# Fitting a Nanobody to Helices of a LysR Regulator

A protein surface that mixes oily and charged side chains poses an awkward problem. Covering the oily ones is usually favorable, but covering a charge strips away its water, a cost the binder must repay with a polar partner. This mostly helical site on a LysR family transcriptional regulator from Alphaproteobacteria offered both kinds.

Target sequence: MLQHRQLEAFNAVMISGSTVRAAELMGVTQPAVSRLIAELEAAVRFGLFDRVRGRLVPTPEGKLFHREVEASFVGLDRLQNAAASIRDYGTGSIRIASLAAAGTVIVP

Starting nanobody: EVQLVESGGGQVETGGSLRLSCQASGSLAGIILVAWFRQRPGKEREFVATISFFFGFITYGSSVKGRFTISRDNAKSTVYLQMNSLKPEDTAVYYCYALSLRSESWGQGTQVTVSS

Predicted structure:
Amino acid sequence: MLQHRQLEAFNAVMISGSTVRAAELMGVTQPAVSRLIAELEAAVRFGLFDRVRGRLVPTPEGKLFHREVEASFVGLDRLQNAAASIRDYGTGSIRIASLAAAGTVIVP
Amino acid sequence: EVQLVESGGGQVETGGSLRLSCQASGSLAGIILVAWFRQRPGKEREFVATISFFFGFITYGSSVKGRFTISRDNAKSTVYLQMNSLKPEDTAVYYCYALSLRSESWGQGTQVTVSS
């Protein structure tokens, strides 16, 4: 089962470039980040990182998976925005700012 | 790209309180977490607190736990650090940091000085 903390750790390593930096950003220990990554790799059944000459390098599978993680977080953000818009529509009104974020649509 | 501006720093007496603000602007979609770091005189930069935007995880550095509170106001795109029971050891430049799905950003820092 994929877990939120694992996905956060994965993203932090992908962007910051190291488990040490990711641990600092998340306020946890480096072994905790390494464990979260190992657990995620076990759950997806492929490697996300290799060590190449002592450097942590994303695998091709890791890069592909990160795009899916990105899409999922964008999707969650869209759901949060949609929920706010739905609450506004419950009064019979439409807020132009929410529609502008989704595209150029103006409803009188 | 996210731009971060800290505010709320200043001078306060021991035992006092300050609230730091980190205002985010630019491309706000995809922010995963916001964190506060500080650099005390003569010391390396150290972790203070972090807040996860989607999953609600909050973590504090051991030296500030129980005294500092990180919080978020989504409507204003702002993260706060409420600092209570301040000590001279809390004197530092405080930096806001944002991690997104594609990049990382640092603020310019705000000075906090706690007098004896």

All structures and effects on binding here were computed from predicted complexes, and none was measured. Each design was made from the baseline, the best design up to that point, and compared with it. Numbering runs sequentially along each chain rather than following an antibody scheme.

## CDR3 and the target's Leu25

With A29S/Y97N, the binder was predicted to bind better, and this design became the baseline. Binder position 29 had no stable contact before or after. Tyr97 had rested against target Leu25, whereas the smaller Asn only grazed it and target Arg21. The binder's Leu33 and Glu104 now reached Leu25, perhaps compensating for the lost ring.

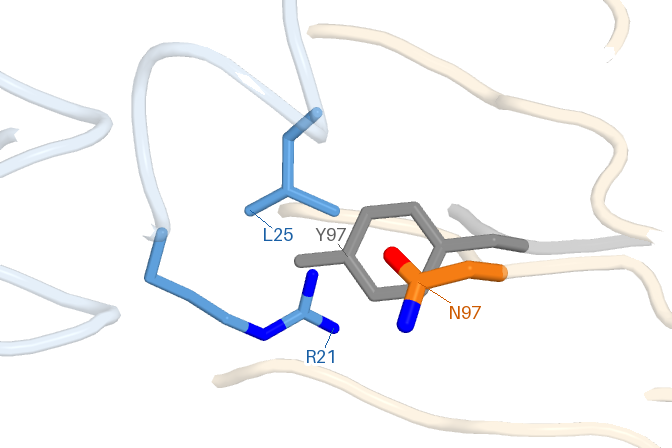
Y97N beside target Arg21 and Leu25, with the old side chain in gray, the new one in orange and target residues in blue. In every panel, a dashed line is a polar contact in that particular model; some don't hold up in repeat predictions, and the text doesn't count them.

## The loops around the target's Glu8 and Phe73

In predicted binding, L33M/F55A/S100V was inferior to the baseline. The binder's Phe55 had covered target His4, Glu8, Phe73 and Leu76. Ala lost the last two, despite gaining Arg5 and a backbone hydrogen bond to Glu8. Binder Met33 traded target Leu25 for Met26, while Val100 kept the backbone hydrogen bond to target Asn11. Reduced nonpolar coverage was a plausible cost.

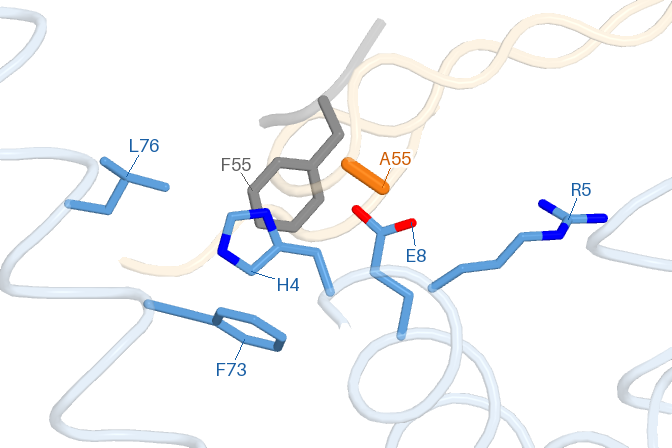
F55A with target His4, Arg5, Glu8, Phe73 and Leu76.

S52N/F55S/L101R lowered predicted affinity sharply, leaving no reliable binding arrangement. In the baseline, binder Ser52 had hydrogen-bonded to target Glu8, while Phe55 and Leu101 both touched target Phe73. Putting polar groups in place of both nonpolar neighbors probably suited that ring poorly.

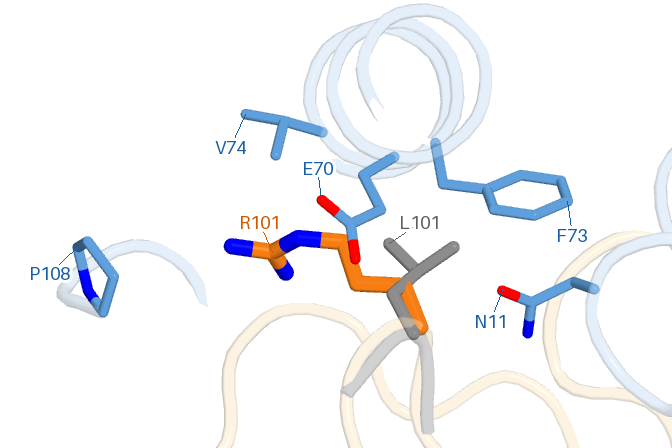
L101R with target Asn11, Glu70, Phe73, Val74 and Pro108.

L28V/I32M/F54K rendered the binder more potent in the prediction, and all three edits were carried forward. Binder position 28 stayed out of contact, and Met32 took over Ile's contact with target Phe73. Phe54 had lain across target Phe73, Leu76, Asp77 and Gln80. Lys still touched Phe73 but formed a salt bridge with Asp77. Its long hydrocarbon stem and charged tip seemed suited to this mixed patch, though the edit was never tested alone.

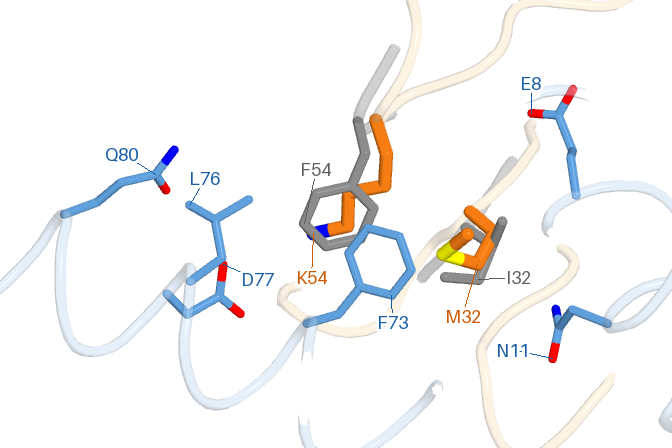
F54K and I32M with target Glu8, Asn11, Phe73, Leu76, Asp77 and Gln80.

## Binder position 33 and its neighboring loops

With L33Y/L101F, the binder was expected to bind far worse, and no dependable complex emerged. Binder Leu33 had touched target Glu8, Leu25 and Met26, and Leu101 had sat against target Glu70 and Phe73. Both replacements demanded room for a rigid ring, and this design alone could not separate their effects.

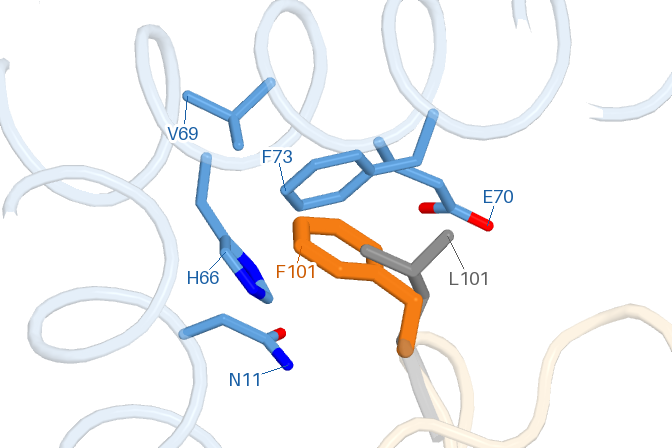
L101F with target Asn11, His66, Val69, Glu70 and Phe73.

As modelled, L33Y/V34T/N97Y was about on par with the baseline, which stayed in place. Binder Tyr33 kept target Leu25 and Met26 but lost Glu8, and position 34 remained out of contact. The restored Tyr97 lay against target Arg21 and Leu25, with framework Phe37 and Trp106 joining it at Arg21. Framework contacts with target Leu25 and Gly27 disappeared, perhaps offsetting those gains. Since Tyr33 could be accommodated, L101F looked the likelier problem in the previous design.

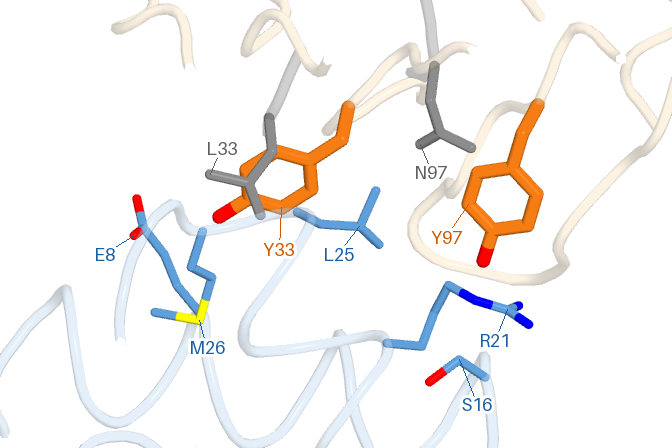
L33Y and N97Y with target Glu8, Ser16, Arg21, Leu25 and Met26.

M32W/S52K/K54Y reduced computed affinity by a large margin. Binder Trp32 extended beyond target Phe73 to Glu8, Asn11 and Ala12, hydrogen-bonding to Asn11, and Lys52 replaced Ser's hydrogen bond to Glu8 with a salt bridge. However, Tyr54 gave up the salt bridge to target Asp77, and binder Phe55 lost Glu8 and Phe73. The bulkier residues may have displaced useful contacts while making their own.

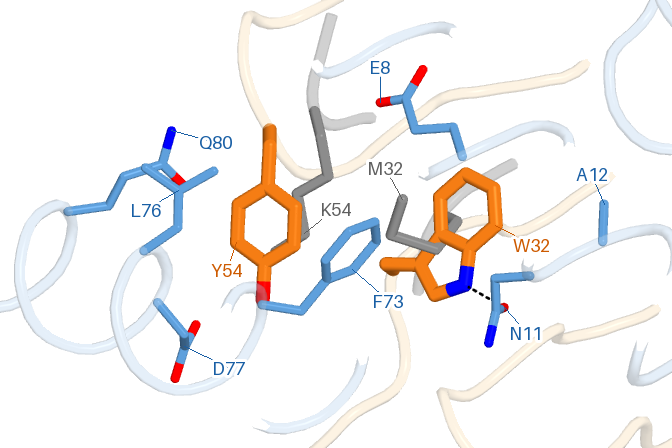
K54Y and M32W with target Glu8, Asn11, Ala12, Phe73, Leu76, Asp77 and Gln80.

L33Y/N97Y/S100G made the binder more potent in the model and became the baseline. This time binder Tyr33 hydrogen-bonded to target Glu8 while covering Leu25 and Met26, giving both hydroxyl and ring suitable partners. Tyr97, Phe37 and Trp106 again gathered around target Arg21. Gly100 kept the backbone bond to target Asn11, and binder Leu99 gained target Ser16.

The earlier design with both tyrosines had only tied, so the difference lay in having Gly100, avoiding Thr34, or both. Glycine's flexibility may have helped the loop settle.

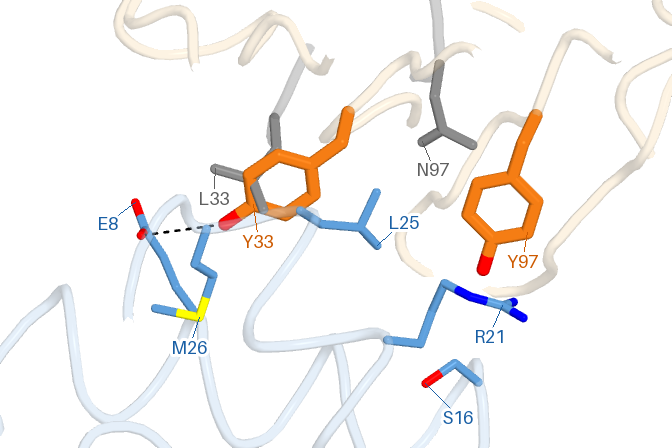
L33Y and N97Y with target Glu8, Ser16, Arg21, Leu25 and Met26.

With Y33R/R102T, the binder was predicted to bind much more weakly. Binder Arg33 formed a salt bridge with target Glu8, but lost Leu25 and came close to the positive charge of target Arg5. Binder Arg102 had paired with target Glu70, which Thr merely brushed. Repulsion and the lost ion pair could both have contributed.

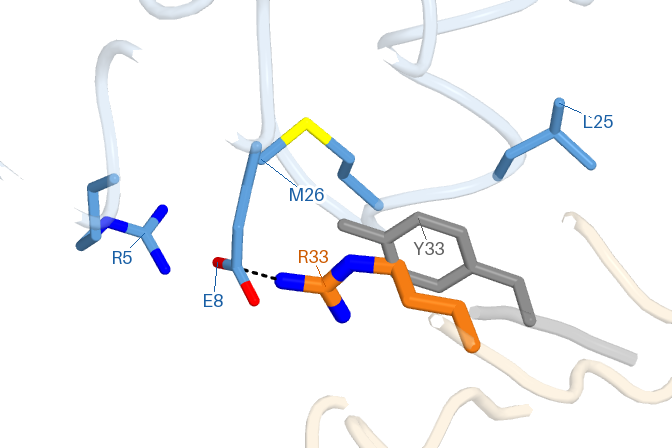
Y33R with target Arg5, Glu8, Leu25 and Met26.

## CDR3 along the target's Ile15, Arg21 and Glu70

In predicted binding, A35G/K54Y/L99G fell far below the baseline. Binder Leu99 had nestled among target Ala12, Ile15, Ser16 and Leu25, whereas Gly only skimmed Ile15. Tyr54 again exchanged the salt bridge to target Asp77 for broader contact, and Gly35 lost Ala's faint touch on Leu25. The binder shifted and lost its backbone bond to target Asn11, suggesting that an anchor had gone.

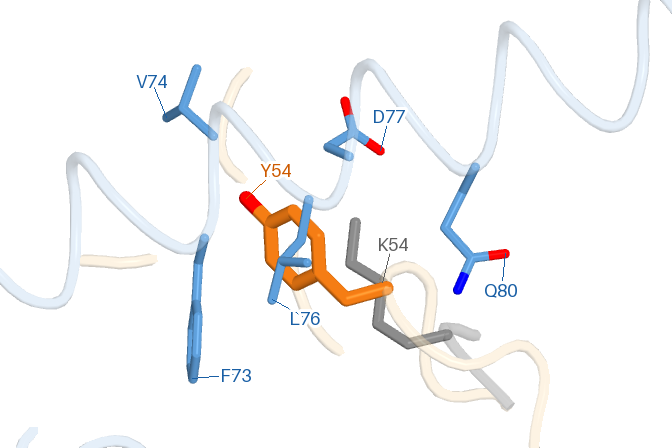
K54Y with target Phe73, Val74, Leu76, Asp77 and Gln80.

Y97G/L101T/E104D cut expected affinity steeply, and the binder found no convincing placement. The edits removed the ring against target Arg21 and Leu25, shrank the side chain against target Glu70 and Phe73, and shortened the binder acid that had paired with Arg21. Any of these might have loosened CDR3.

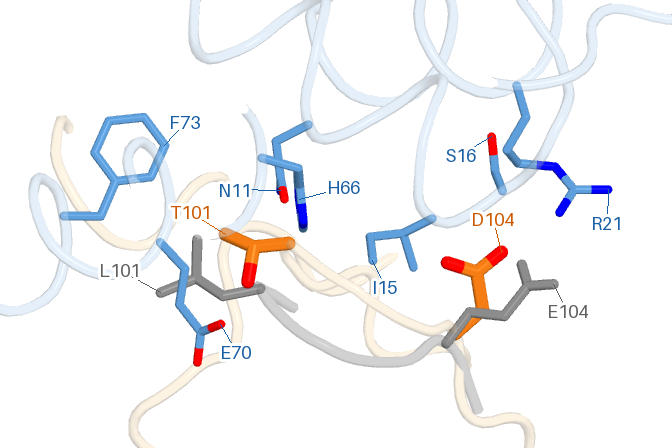
L101T and E104D, laid onto the baseline's pose, with target Asn11, Ile15, Ser16, Arg21, His66, Glu70 and Phe73.

Y97R/L99D/R102I left the binder far less potent by prediction, without a trustworthy pose. Judging from the baseline, binder Arg97 would have faced the like charge of target Arg21, and Asp99 would have brought a charge among target Ala12, Ile15 and Leu25. Ile102 could not have kept the salt bridge to target Glu70.

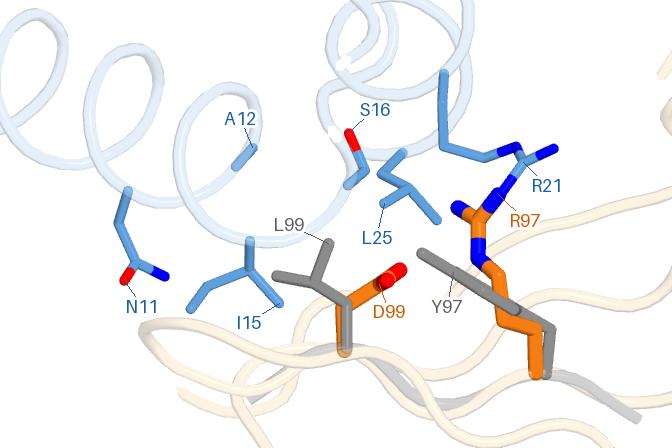
L99D and Y97R, laid onto the baseline's pose, with target Asn11, Ala12, Ile15, Ser16, Arg21 and Leu25.

With T50I/F55A/L99M, the binder was expected to bind far worse, and its position became uncertain. Binder Thr50 had hydrogen-bonded to the backbone of target Leu25, which Ile's side chain cannot do. Ala55 removed the ring beside target His4. Met99 remained nonpolar but lacked leucine's branching, so shape may have mattered too.

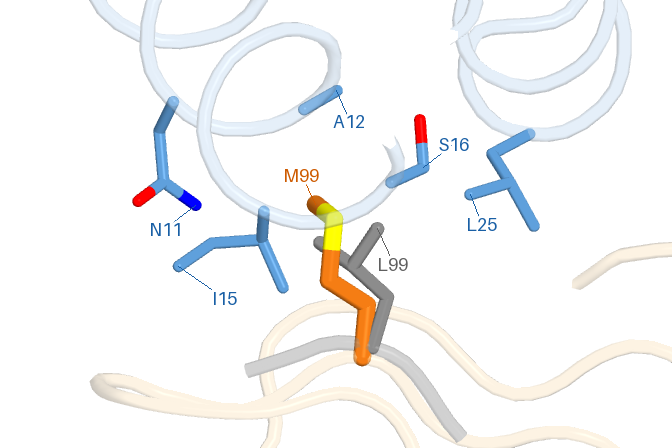
L99M, laid onto the baseline's pose, with target Asn11, Ala12, Ile15, Ser16 and Leu25.

## Around the target's Asn11 and Leu25

As computed, A35G/F57Y/G100R was inferior to the baseline. Binder Gly35 again lost the light contact with target Leu25, and position 57, previously free, now grazed target Arg5. Arg100 only brushed target Asn11 and Ile15, without glycine's backbone hydrogen bond. Ser and Val had both allowed that bond, so the long side chain may have disturbed the loop.

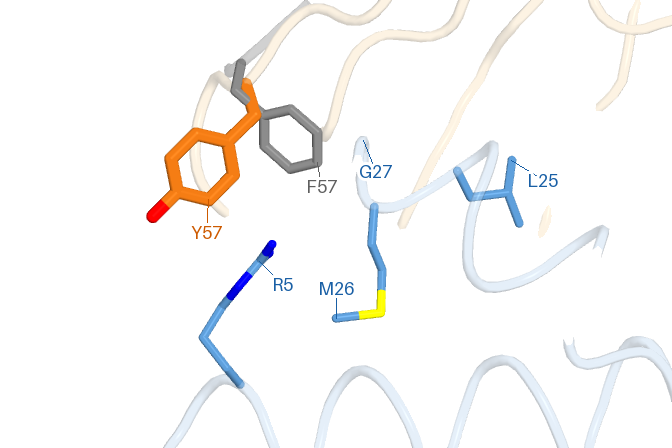
F57Y with target Arg5, Leu25, Met26 and Gly27.

Y33L/Y97H/S103N lowered predicted affinity. Binder Leu33 touched target Glu8 and Met26 but lost the hydrogen bond and the Leu25 contact. His97 kept target Leu25, yet both it and framework Phe37 lost Arg21. Asn103, like Ser, hardly reached target Ile15. The loss was consistent with the tyrosines being useful in this baseline.

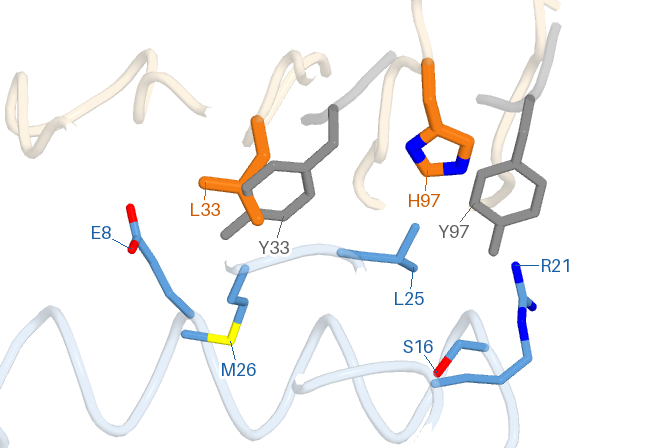
Y33L and Y97H with target Glu8, Ser16, Arg21, Leu25 and Met26.

## The CDR3 stretch from Leu99 to Glu104

L99F/L101P/E104D rendered the binder much less potent in the model, which yielded no credible complex. Binder Phe99 may have crowded the space by target Ala12 and Ile15. Pro101 would have constrained the backbone beside the bond to target Asn11, and Asp104 had less reach toward target Arg21.

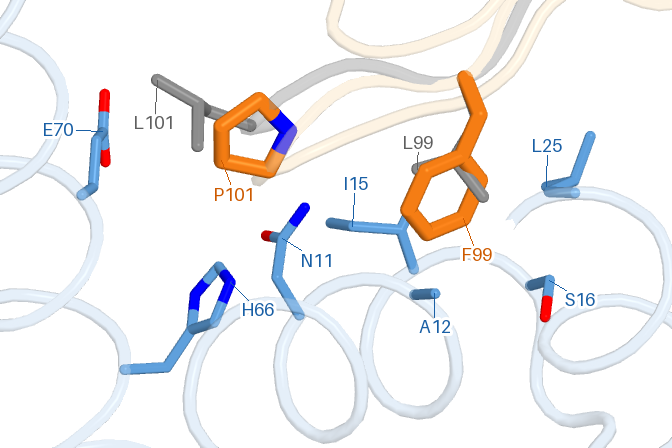
L99F and L101P, laid onto the baseline's pose, with target Asn11, Ala12, Ile15, Ser16, Leu25, His66 and Glu70.

With L101S/R102I/E104L, the binder was predicted to bind far worse, again with no settled pose. A small polar residue replaced the leucine against target Phe73, and nonpolar residues replaced the partners of target Glu70 and Arg21. All three edits plausibly mismatched their surroundings.

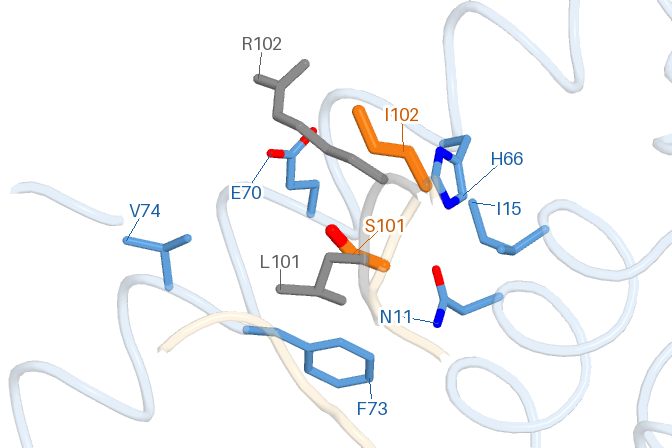
L101S and R102I, laid onto the baseline's pose, with target Asn11, Ile15, His66, Glu70, Phe73 and Val74.

## What this surface wants

The best design was the one produced by L33Y/N97Y/S100G. It carried L28V/A29S/I32M/L33Y/F54K/S100G relative to the start, with position 97 back at Tyr. Its interface was confidently modelled, and its predicted binding was far better than the starting nanobody's.

Best design: EVQLVESGGGQVETGGSLRLSCQASGSVSGIMYVAWFRQRPGKEREFVATISFKFGFITYGSSVKGRFTISRDNAKSTVYLQMNSLKPEDTAVYYCYALGLRSESWGQGTQVTVSS

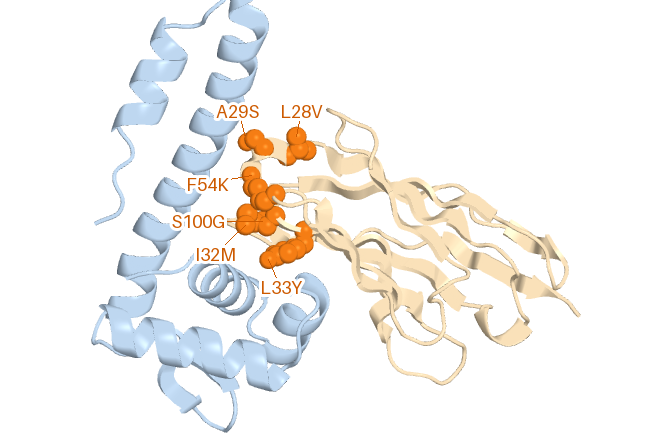
The final complex, with the target in pale blue, the binder in pale orange and side chains that differ from the start as orange spheres.

The predictions favored leucine at binder position 99, against target Ala12, Ile15 and Leu25, and at 101, against target Glu70 and Phe73. Every design that replaced either fared far worse, though always with other edits present. Binder Met32 also covered Phe73, and Phe55 met target His4.

They also favored partners for the target's charges: Lys54 for Asp77, Arg102 for Glu70, Glu104 for Arg21 and the Tyr33 hydroxyl for Glu8. Binder Tyr97, Phe37 and Trp106 surrounded target Arg21, while Thr50 and the backbone of Gly100 hydrogen-bonded to the target's Leu25 backbone and Asn11, respectively.

The predictions argued against changing the size or polarity of the two leucines, breaking those salt bridges, placing positive charge near target Arg5 or Arg21, and adding bulk simply to gain contacts.